The target is an anti-sigma factor antagonist from Streptomycetaceae.

Target sequence: MALRVNEGDQDGWAVIQVSGEMDLVTSPVLRQRVHEAVADGRRRLVVDLSEVLFCDSSGVGVLIATRRLIRSCQGELRLILPAQGAEDGSHVNRVLAALGVRRLFSVYADVDTAVLDSVPPLSA

Starting binder sequence: SLMERIVRDFDRFFEGQLPFLQLYKDAARSDATSDDTLQDMNRRIMDAFQGFLEELARKYGPEALTDEVIRFLGRYHFAKLFEFLQAPN

This is the structural model for those sequences.
């Protein structure tokens, strides 16, 4: 399954929507698109992973590298993951939790809530 | 077959990683572990796997590392890693 990456903008946030599978072959596509957004001056970034069907340790590595890049330019990264416990959409949540890195990310239920400063991130 | 040898090489590699993976498992379950420590340990897991792929390329030639083989090994590595991290101590 190929990885698809779509870009948008909502309320001043760059929105990168990811679907498909994040593995060693496909994850560099996401890394490159994040680098391009930052090179274009974007500092507030939402990465929407709600349609990611599979994510391995290489996919997690790209998310961690994205976090590091955004923090290095004093930006902000927010992730969209399915709610914890949702069976079909819970794979990325389970991966991040099992690797102990879920707490590194500010996670939201959807883009609409993620772009609102009044809505706090979901608890781990 | 070549693929059977590659899988056996991976199983040996993964078994050699278990002491570090146990440290990572303990760190990931502790609220006291810093974000920087978890990030560094995750990077070390990825670096080790990349090193294994480089050793495979040296052992069997770079042409053995097709996209299909790399994807299979990545998924196998993750399945083993996930199983280990979810298991009780």
């Amino acid at each position: 399954m190929a990885l698809r990456v779509n870009e948008g903008d909502q309320d001043g946030w760059a929105v990168i929507q990811v679907s498909g599978e994040m593995d060693l072959v496909t994850s560099p596509v996401l890394r490159q698109r994040v680098h391009e957004a930052v090179a274009d001056g974007r500092r507030r970034l939402v990465v929407d992973l709600s349609e990611v069907l599979f994510c391995d340790s290489s996919g997690v590595g790209v998310l961690i590298a994205t976090r590091r890049l955004i923090r290095s330019c004093q930006g902000e990264l927010r992730l969209i993951l399915p709610a914890q416990g949702a069976e079909d959409g819970s794979h990325v949540n389970r991966v991040l939790a099992a690797l102990g890195v879920r707490r590194l990310f500010s996670v939201y239920a959807d883009v609409d809530t993620a772009v609102l400063d009044s809505v706090p991130p979901l608890s781990a | 077959s070549l693929m059977e040898r590659i899988v056996r090489d991976f199983d040996r590699f993964f078994e050699g990683q278990l002491p570090f993976l146990q440290l990572y498992k303990d760190a990931a379950r502790s609220d006291a572990t810093s974000d920087d420590t978890l990030q560094d340990m995750n990077r070390r897991i990825m670096d080790a796997f990349q090193g294994f792929l480089e050793e495979l390329a040296r052992k069997y030639g770079p042409e053995a590392l097709t996209d299909e083989v790399i994807r299979f090994l990545g998924r196998y590595h993750f399945a083993k890693l996930f199983e280990f991290l979810q298991a009780p101590n």

All structures and mutational effects described here are computed, and none has been measured by experiment.

The Leu38Asp mutant is predicted to be less able to bind the target than the starting design, which remains the parent sequence. Leu38, in the binder's second helix, only grazes target Gly100, Val101 and Arg103. Aspartate forms a salt bridge with Arg103, and polar contacts appear elsewhere, but these may not repay the cost of drawing a carboxylate out of water into a partly nonpolar site.

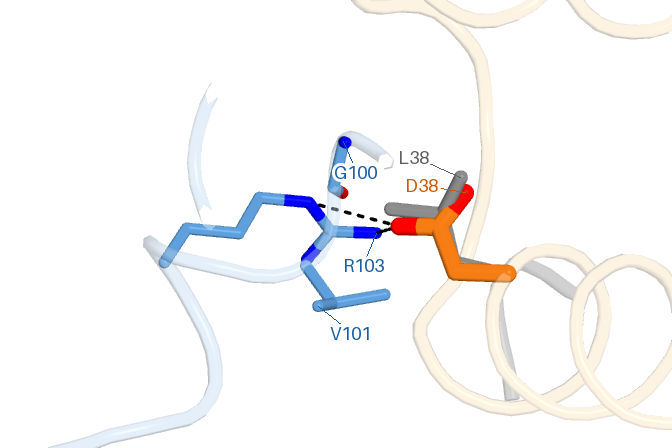
Leu38Asp beside target Gly100, Val101 and Arg103, with the old side chain in gray, the new one in orange and target residues in blue. In every panel, a dashed line is a polar contact in that particular model; the text counts only contacts that most of the models share.

The Phe82Gln mutant is expected to bind about as strongly as the parent sequence. In the binder's third helix, either side chain rests against target Ala98, so this contact seems not to require an aromatic ring. Phe82 is retained.

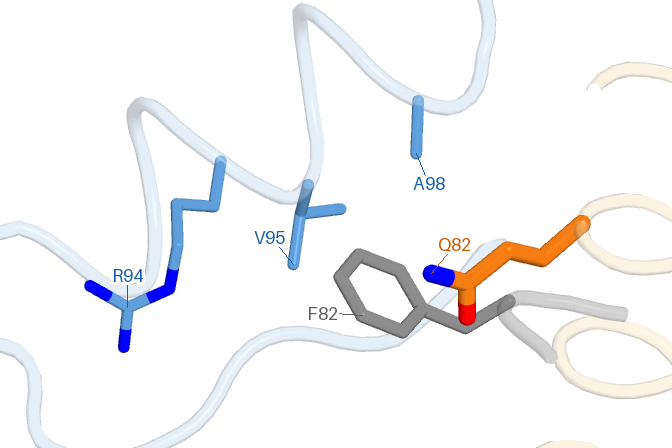
Phe82Gln with target Arg94, Val95 and Ala98.

After Arg75Val, the binder is predicted to bind more loosely. Arg75, also in the third helix, forms salt bridges with target Glu21 and Asp23 while lying against Phe54. Valine preserves only the contact with Phe54, which suggests that nonpolar packing alone serves this acidic patch poorly.

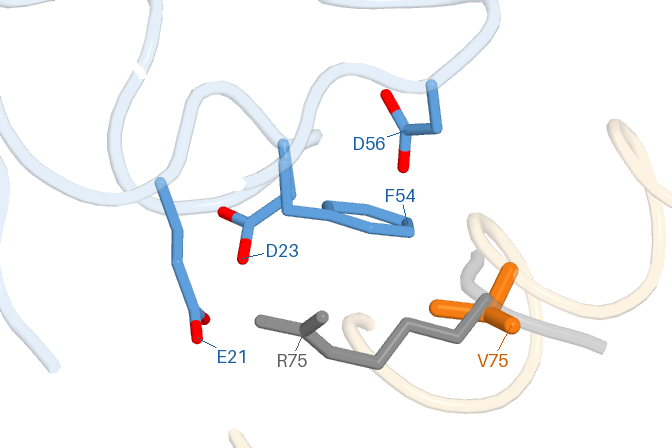
Arg75Val with target Glu21, Asp23, Phe54 and Asp56.

For Phe49Trp, the computed verdict is a loss. Phe49, in the binder's second helix, makes a hydrophobic contact with Leu24 in a target loop. Tryptophan gives this up and merely brushes target Ser58. The larger ring probably cannot settle where the phenyl ring does, and contacts gained elsewhere do not compensate.

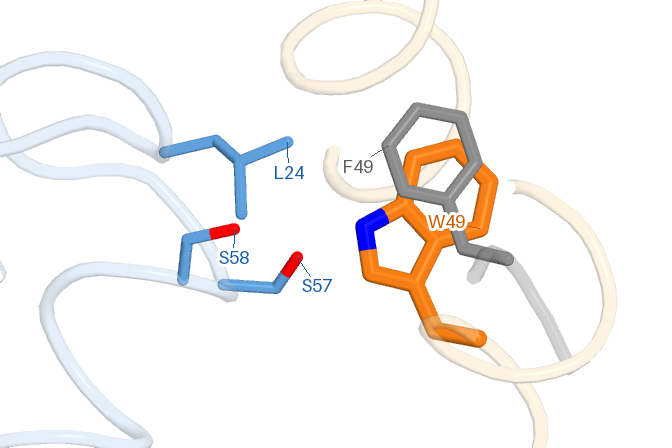
Phe49Trp with target Leu24, Ser57 and Ser58.

Carrying Phe49Tyr, the modelled complex appears less stable than that of the parent sequence. Tyrosine adds just a hydroxyl to the ring that meets target Leu24. A polar group may be unwelcome there, but the mutant cannot be placed reliably, so no contacts are available to explain the result.

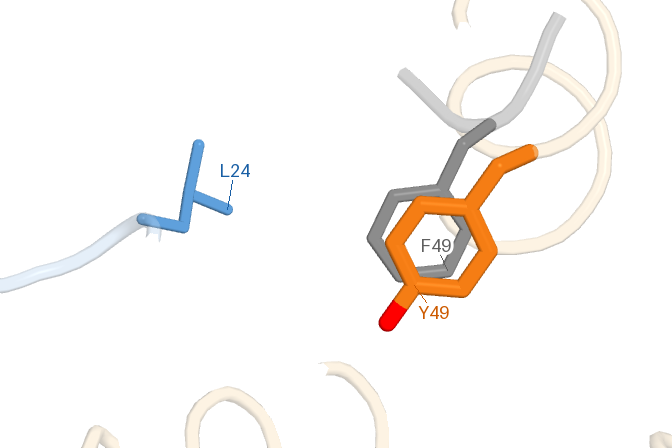
Phe49Tyr with target Leu24.

Bearing the Ile70Arg mutation, the binder is predicted to bind the target more strongly. Ile70, in the third helix, touches target Leu24, whereas arginine reaches both Leu24 and Val25. Its long aliphatic stem can cover nonpolar surface while the charged tip stays in water, which may account for the gain, although several second-helix contacts also shift. This mutant becomes the parent sequence.

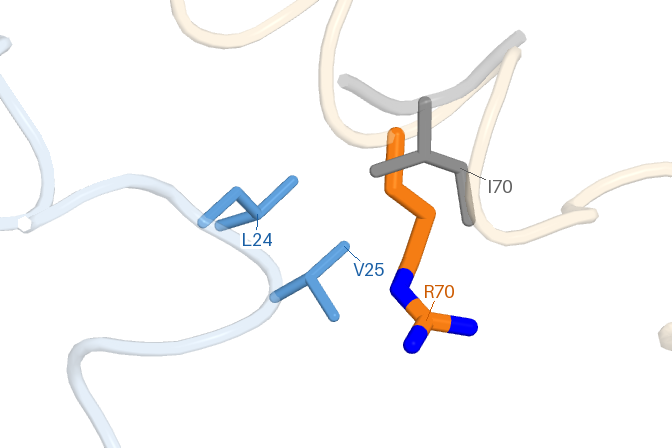
Ile70Arg with target Leu24 and Val25.

The Arg43Glu mutation is expected to leave the binder far better able to bind the target. Arg43, in the second helix, holds a positive charge close to that of target Arg68. Glutamate forms a salt bridge with Arg68 and packs against both it and Ile64. Binder Asp40 now pairs with Arg68 too, and binder Gln39 gains a hydrogen bond to the Ile64 backbone. Replacing repulsion with attraction plausibly explains the size of the effect. Glu43 joins Arg70 in the parent sequence.

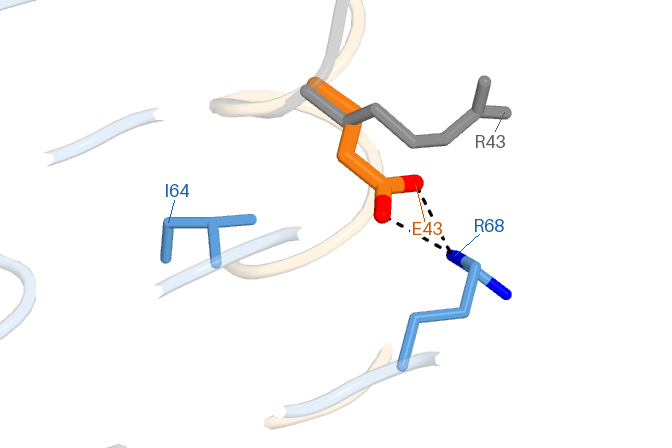
Arg43Glu with target Ile64 and Arg68.

The Arg71Leu mutant is computed to bind more weakly than the parent sequence. The binder's Arg71, in the third helix, lies against target Asp23 and Val25 and forms a salt bridge with the aspartate. Leucine still touches Asp23 but offers it no countercharge and no longer packs against Val25. Either loss could contribute.

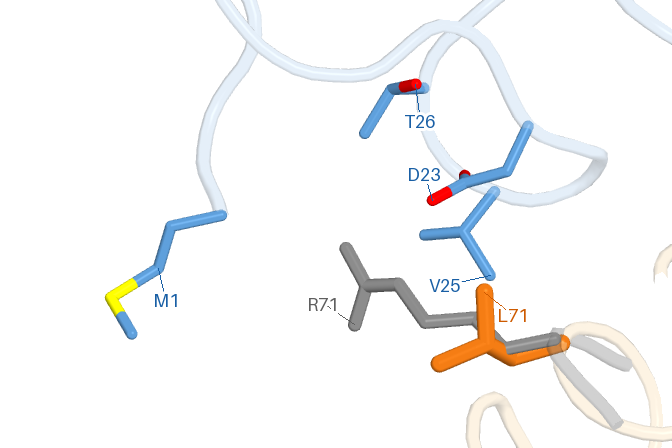
Arg71Leu with target Met1, Asp23, Val25 and Thr26.

After Leu53Arg, the binder is predicted to bind much as before, and the mutation is not carried forward. Both side chains meet target Leu24 from the second helix. The methylene groups of arginine apparently stand in for leucine, while its charge gains no partner on the target.

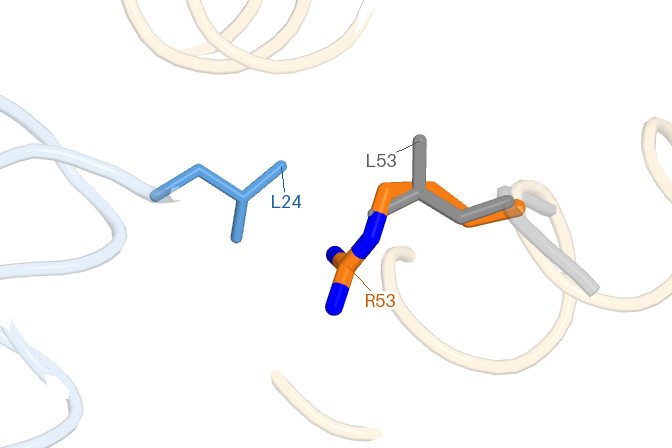
Leu53Arg with target Leu24.

For Arg71Lys, the computed verdict is neutral. Lysine reproduces the salt bridge with target Asp23 and the packing against Asp23 and Val25. Taken with the leucine mutant, this suggests that the position needs a long, positively charged side chain, with little preference between ammonium and guanidinium. The parent sequence keeps arginine.

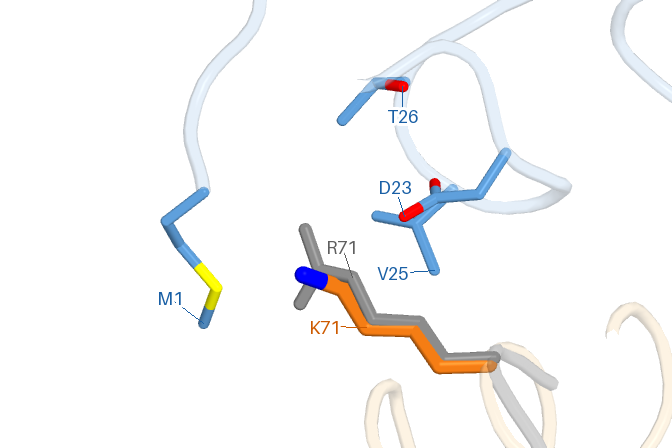
Arg71Lys with target Met1, Asp23, Val25 and Thr26.

With Ser30Trp, the complex is predicted to be less stable than that of the parent sequence. Ser30 lies in a binder loop and hydrogen bonds to target Arg103 through its backbone. Tryptophan loses that bond and makes only glancing contact, while binder Leu38 parts from target Leu104. A backbone interaction can still depend on the side chain, here perhaps because the bulky ring alters how the loop sits.

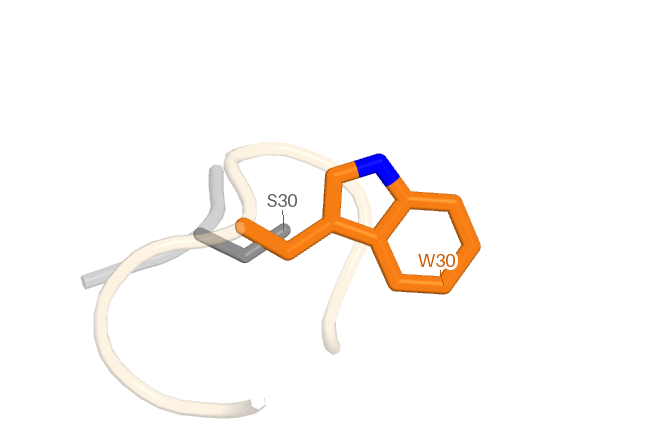
Ser30Trp, with no target residue near enough to be shown.

Bearing Phe49Ile, the binder is expected to bind the target less strongly. In the current parent sequence Phe49 only skims target Leu24, and isoleucine makes no consistent target contact at all. Binder Arg70 also loses Leu24, and hydrogen bonds from binder Ser30 and Gln86 to the target disappear. Since tryptophan and tyrosine also fare worse, the shape of phenylalanine may matter more than its light contact implies.

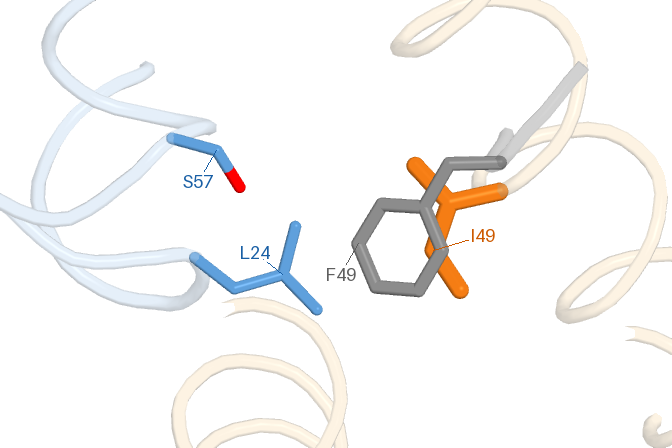
Phe49Ile with target Leu24 and Ser57.

The Asp31Lys mutation is predicted to leave the binder about as able to bind the target, and is not adopted. Asp31, in the binder loop, scarcely reaches target Arg103, and lysine finds no lasting partner. Even a charge reversal seems to matter little when the side chain is so weakly engaged.

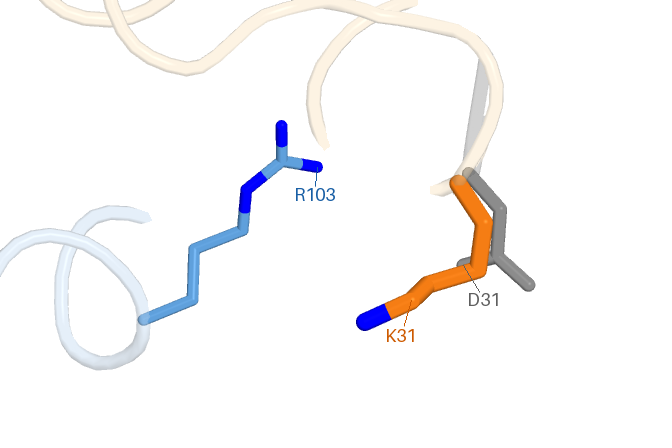
Asp31Lys with target Arg103.

The Gln39Glu mutant is computed to bind far more weakly than the parent sequence. From the second helix, Gln39 hydrogen bonds to target Arg67 and the backbone of Ile64. Glutamate instead forms salt bridges with Arg67 and Arg68, and the bond from binder Ser30 to target Arg103 is lost. The new ion pairs look favorable, so the contacts do not readily explain so large a penalty. One possibility is that glutamate, which lacks the amide's hydrogen bond donor, is also too costly to desolvate here.

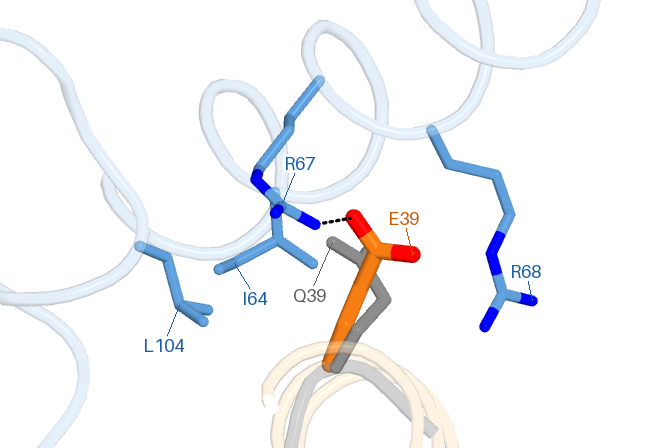
Gln39Glu with target Ile64, Arg67, Arg68 and Leu104.

After Thr33Tyr, the binder is expected to bind more loosely. This loop position keeps its backbone hydrogen bond to target Arg103, so the local contact gives no explanation. The effect may be indirect: binder Gln39 shifts its packing from target Arg68 to Ile64, and binder Gln86 loses its hydrogen bond to the backbone of target Ala98.

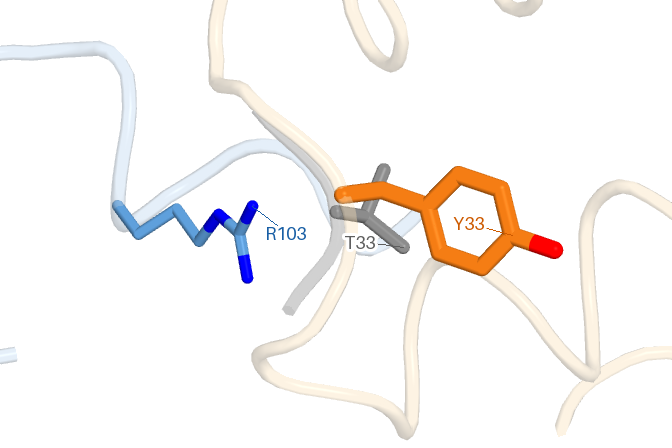
Thr33Tyr with target Arg103.

For Arg75Asn, the predicted verdict is a large loss. In the parent sequence, Arg75 pairs with target Glu21 and leans on Phe54. The short, neutral asparagine forms no salt bridge and hardly reaches Phe54 or Asp56, and the bond between binder Ser30 and target Arg103 also goes. Together with the valine mutant, this points to a need for both charge and reach.

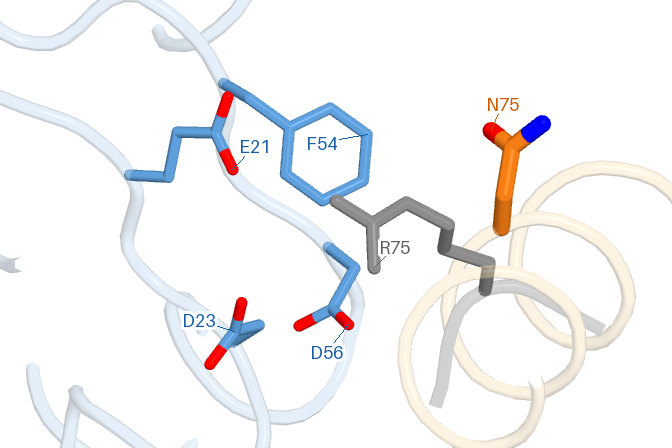
Arg75Asn with target Glu21, Asp23, Phe54 and Asp56.

Carrying Asn42Phe, the modelled complex appears more stable than that of the parent sequence. Asn42, in the second helix, packs only against target Val101, whereas phenylalanine spans Val60, Ile64, Leu99 and Val101. Binder Met46 and Phe49 also regain packing against target Ser58 and Leu24, respectively, although Gln39 loses its bond to the Ile64 backbone. The ring probably fills a hydrophobic site that the small amide leaves largely unused, and the mutation is kept.

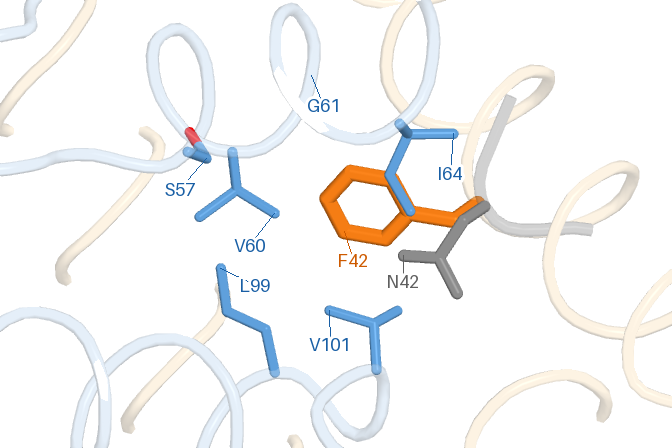
Asn42Phe with target Ser57, Val60, Gly61, Ile64, Leu99 and Val101.

The best design in the series combines Ile70Arg, Arg43Glu and Asn42Phe. Its interface is modelled with confidence, and it is predicted to bind far better than the starting design.

Final binder sequence: SLMERIVRDFDRFFEGQLPFLQLYKDAARSDATSDDTLQDMFERIMDAFQGFLEELARKYGPEALTDEVRRFLGRYHFAKLFEFLQAPN

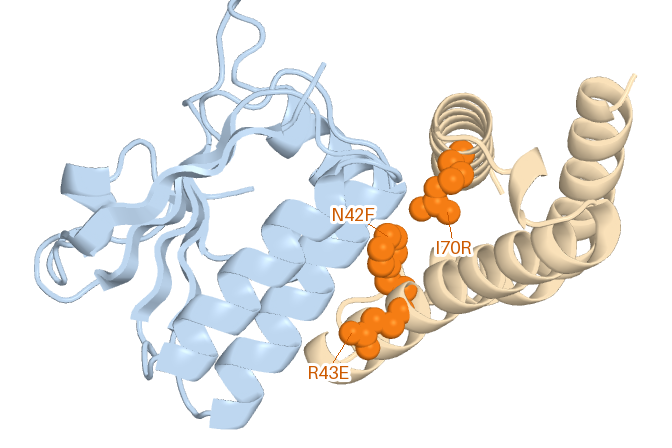
The final complex, with the target in pale blue, the binder in pale orange and the side chains that differ from the start as orange spheres.

The predictions favor a binder that covers this target's hydrophobic surface and matches the charges beside it. Phenylalanine at binder position 42 suits the patch formed by target Val60, Ile64, Leu99 and Val101, while binder Phe78, Leu81 and Leu85, none of them varied, also pack against Leu99. Near target Leu24, phenylalanine at position 49 is preferred to tryptophan, tyrosine or isoleucine. Arginine is favored over isoleucine at 70, though it is not among the final model's contacts and its role is uncertain.

Among the polar positions, the models favor glutamate at 43 opposite target Arg68, arginine or lysine at 71 opposite target Asp23, and arginine at 75 opposite target Glu21 and Asp23. Positions 31, 53 and 82 tolerate the one replacement tried at each. The predictions argue against a positive charge at 43, neutral side chains at 71 and 75, and bulky aromatics at loop positions 30 and 33, whose backbone holds target Arg103. They also argue against placing an acid beside every target arginine: leucine at 38 and glutamine at 39 both outrank acidic replacements that form new salt bridges.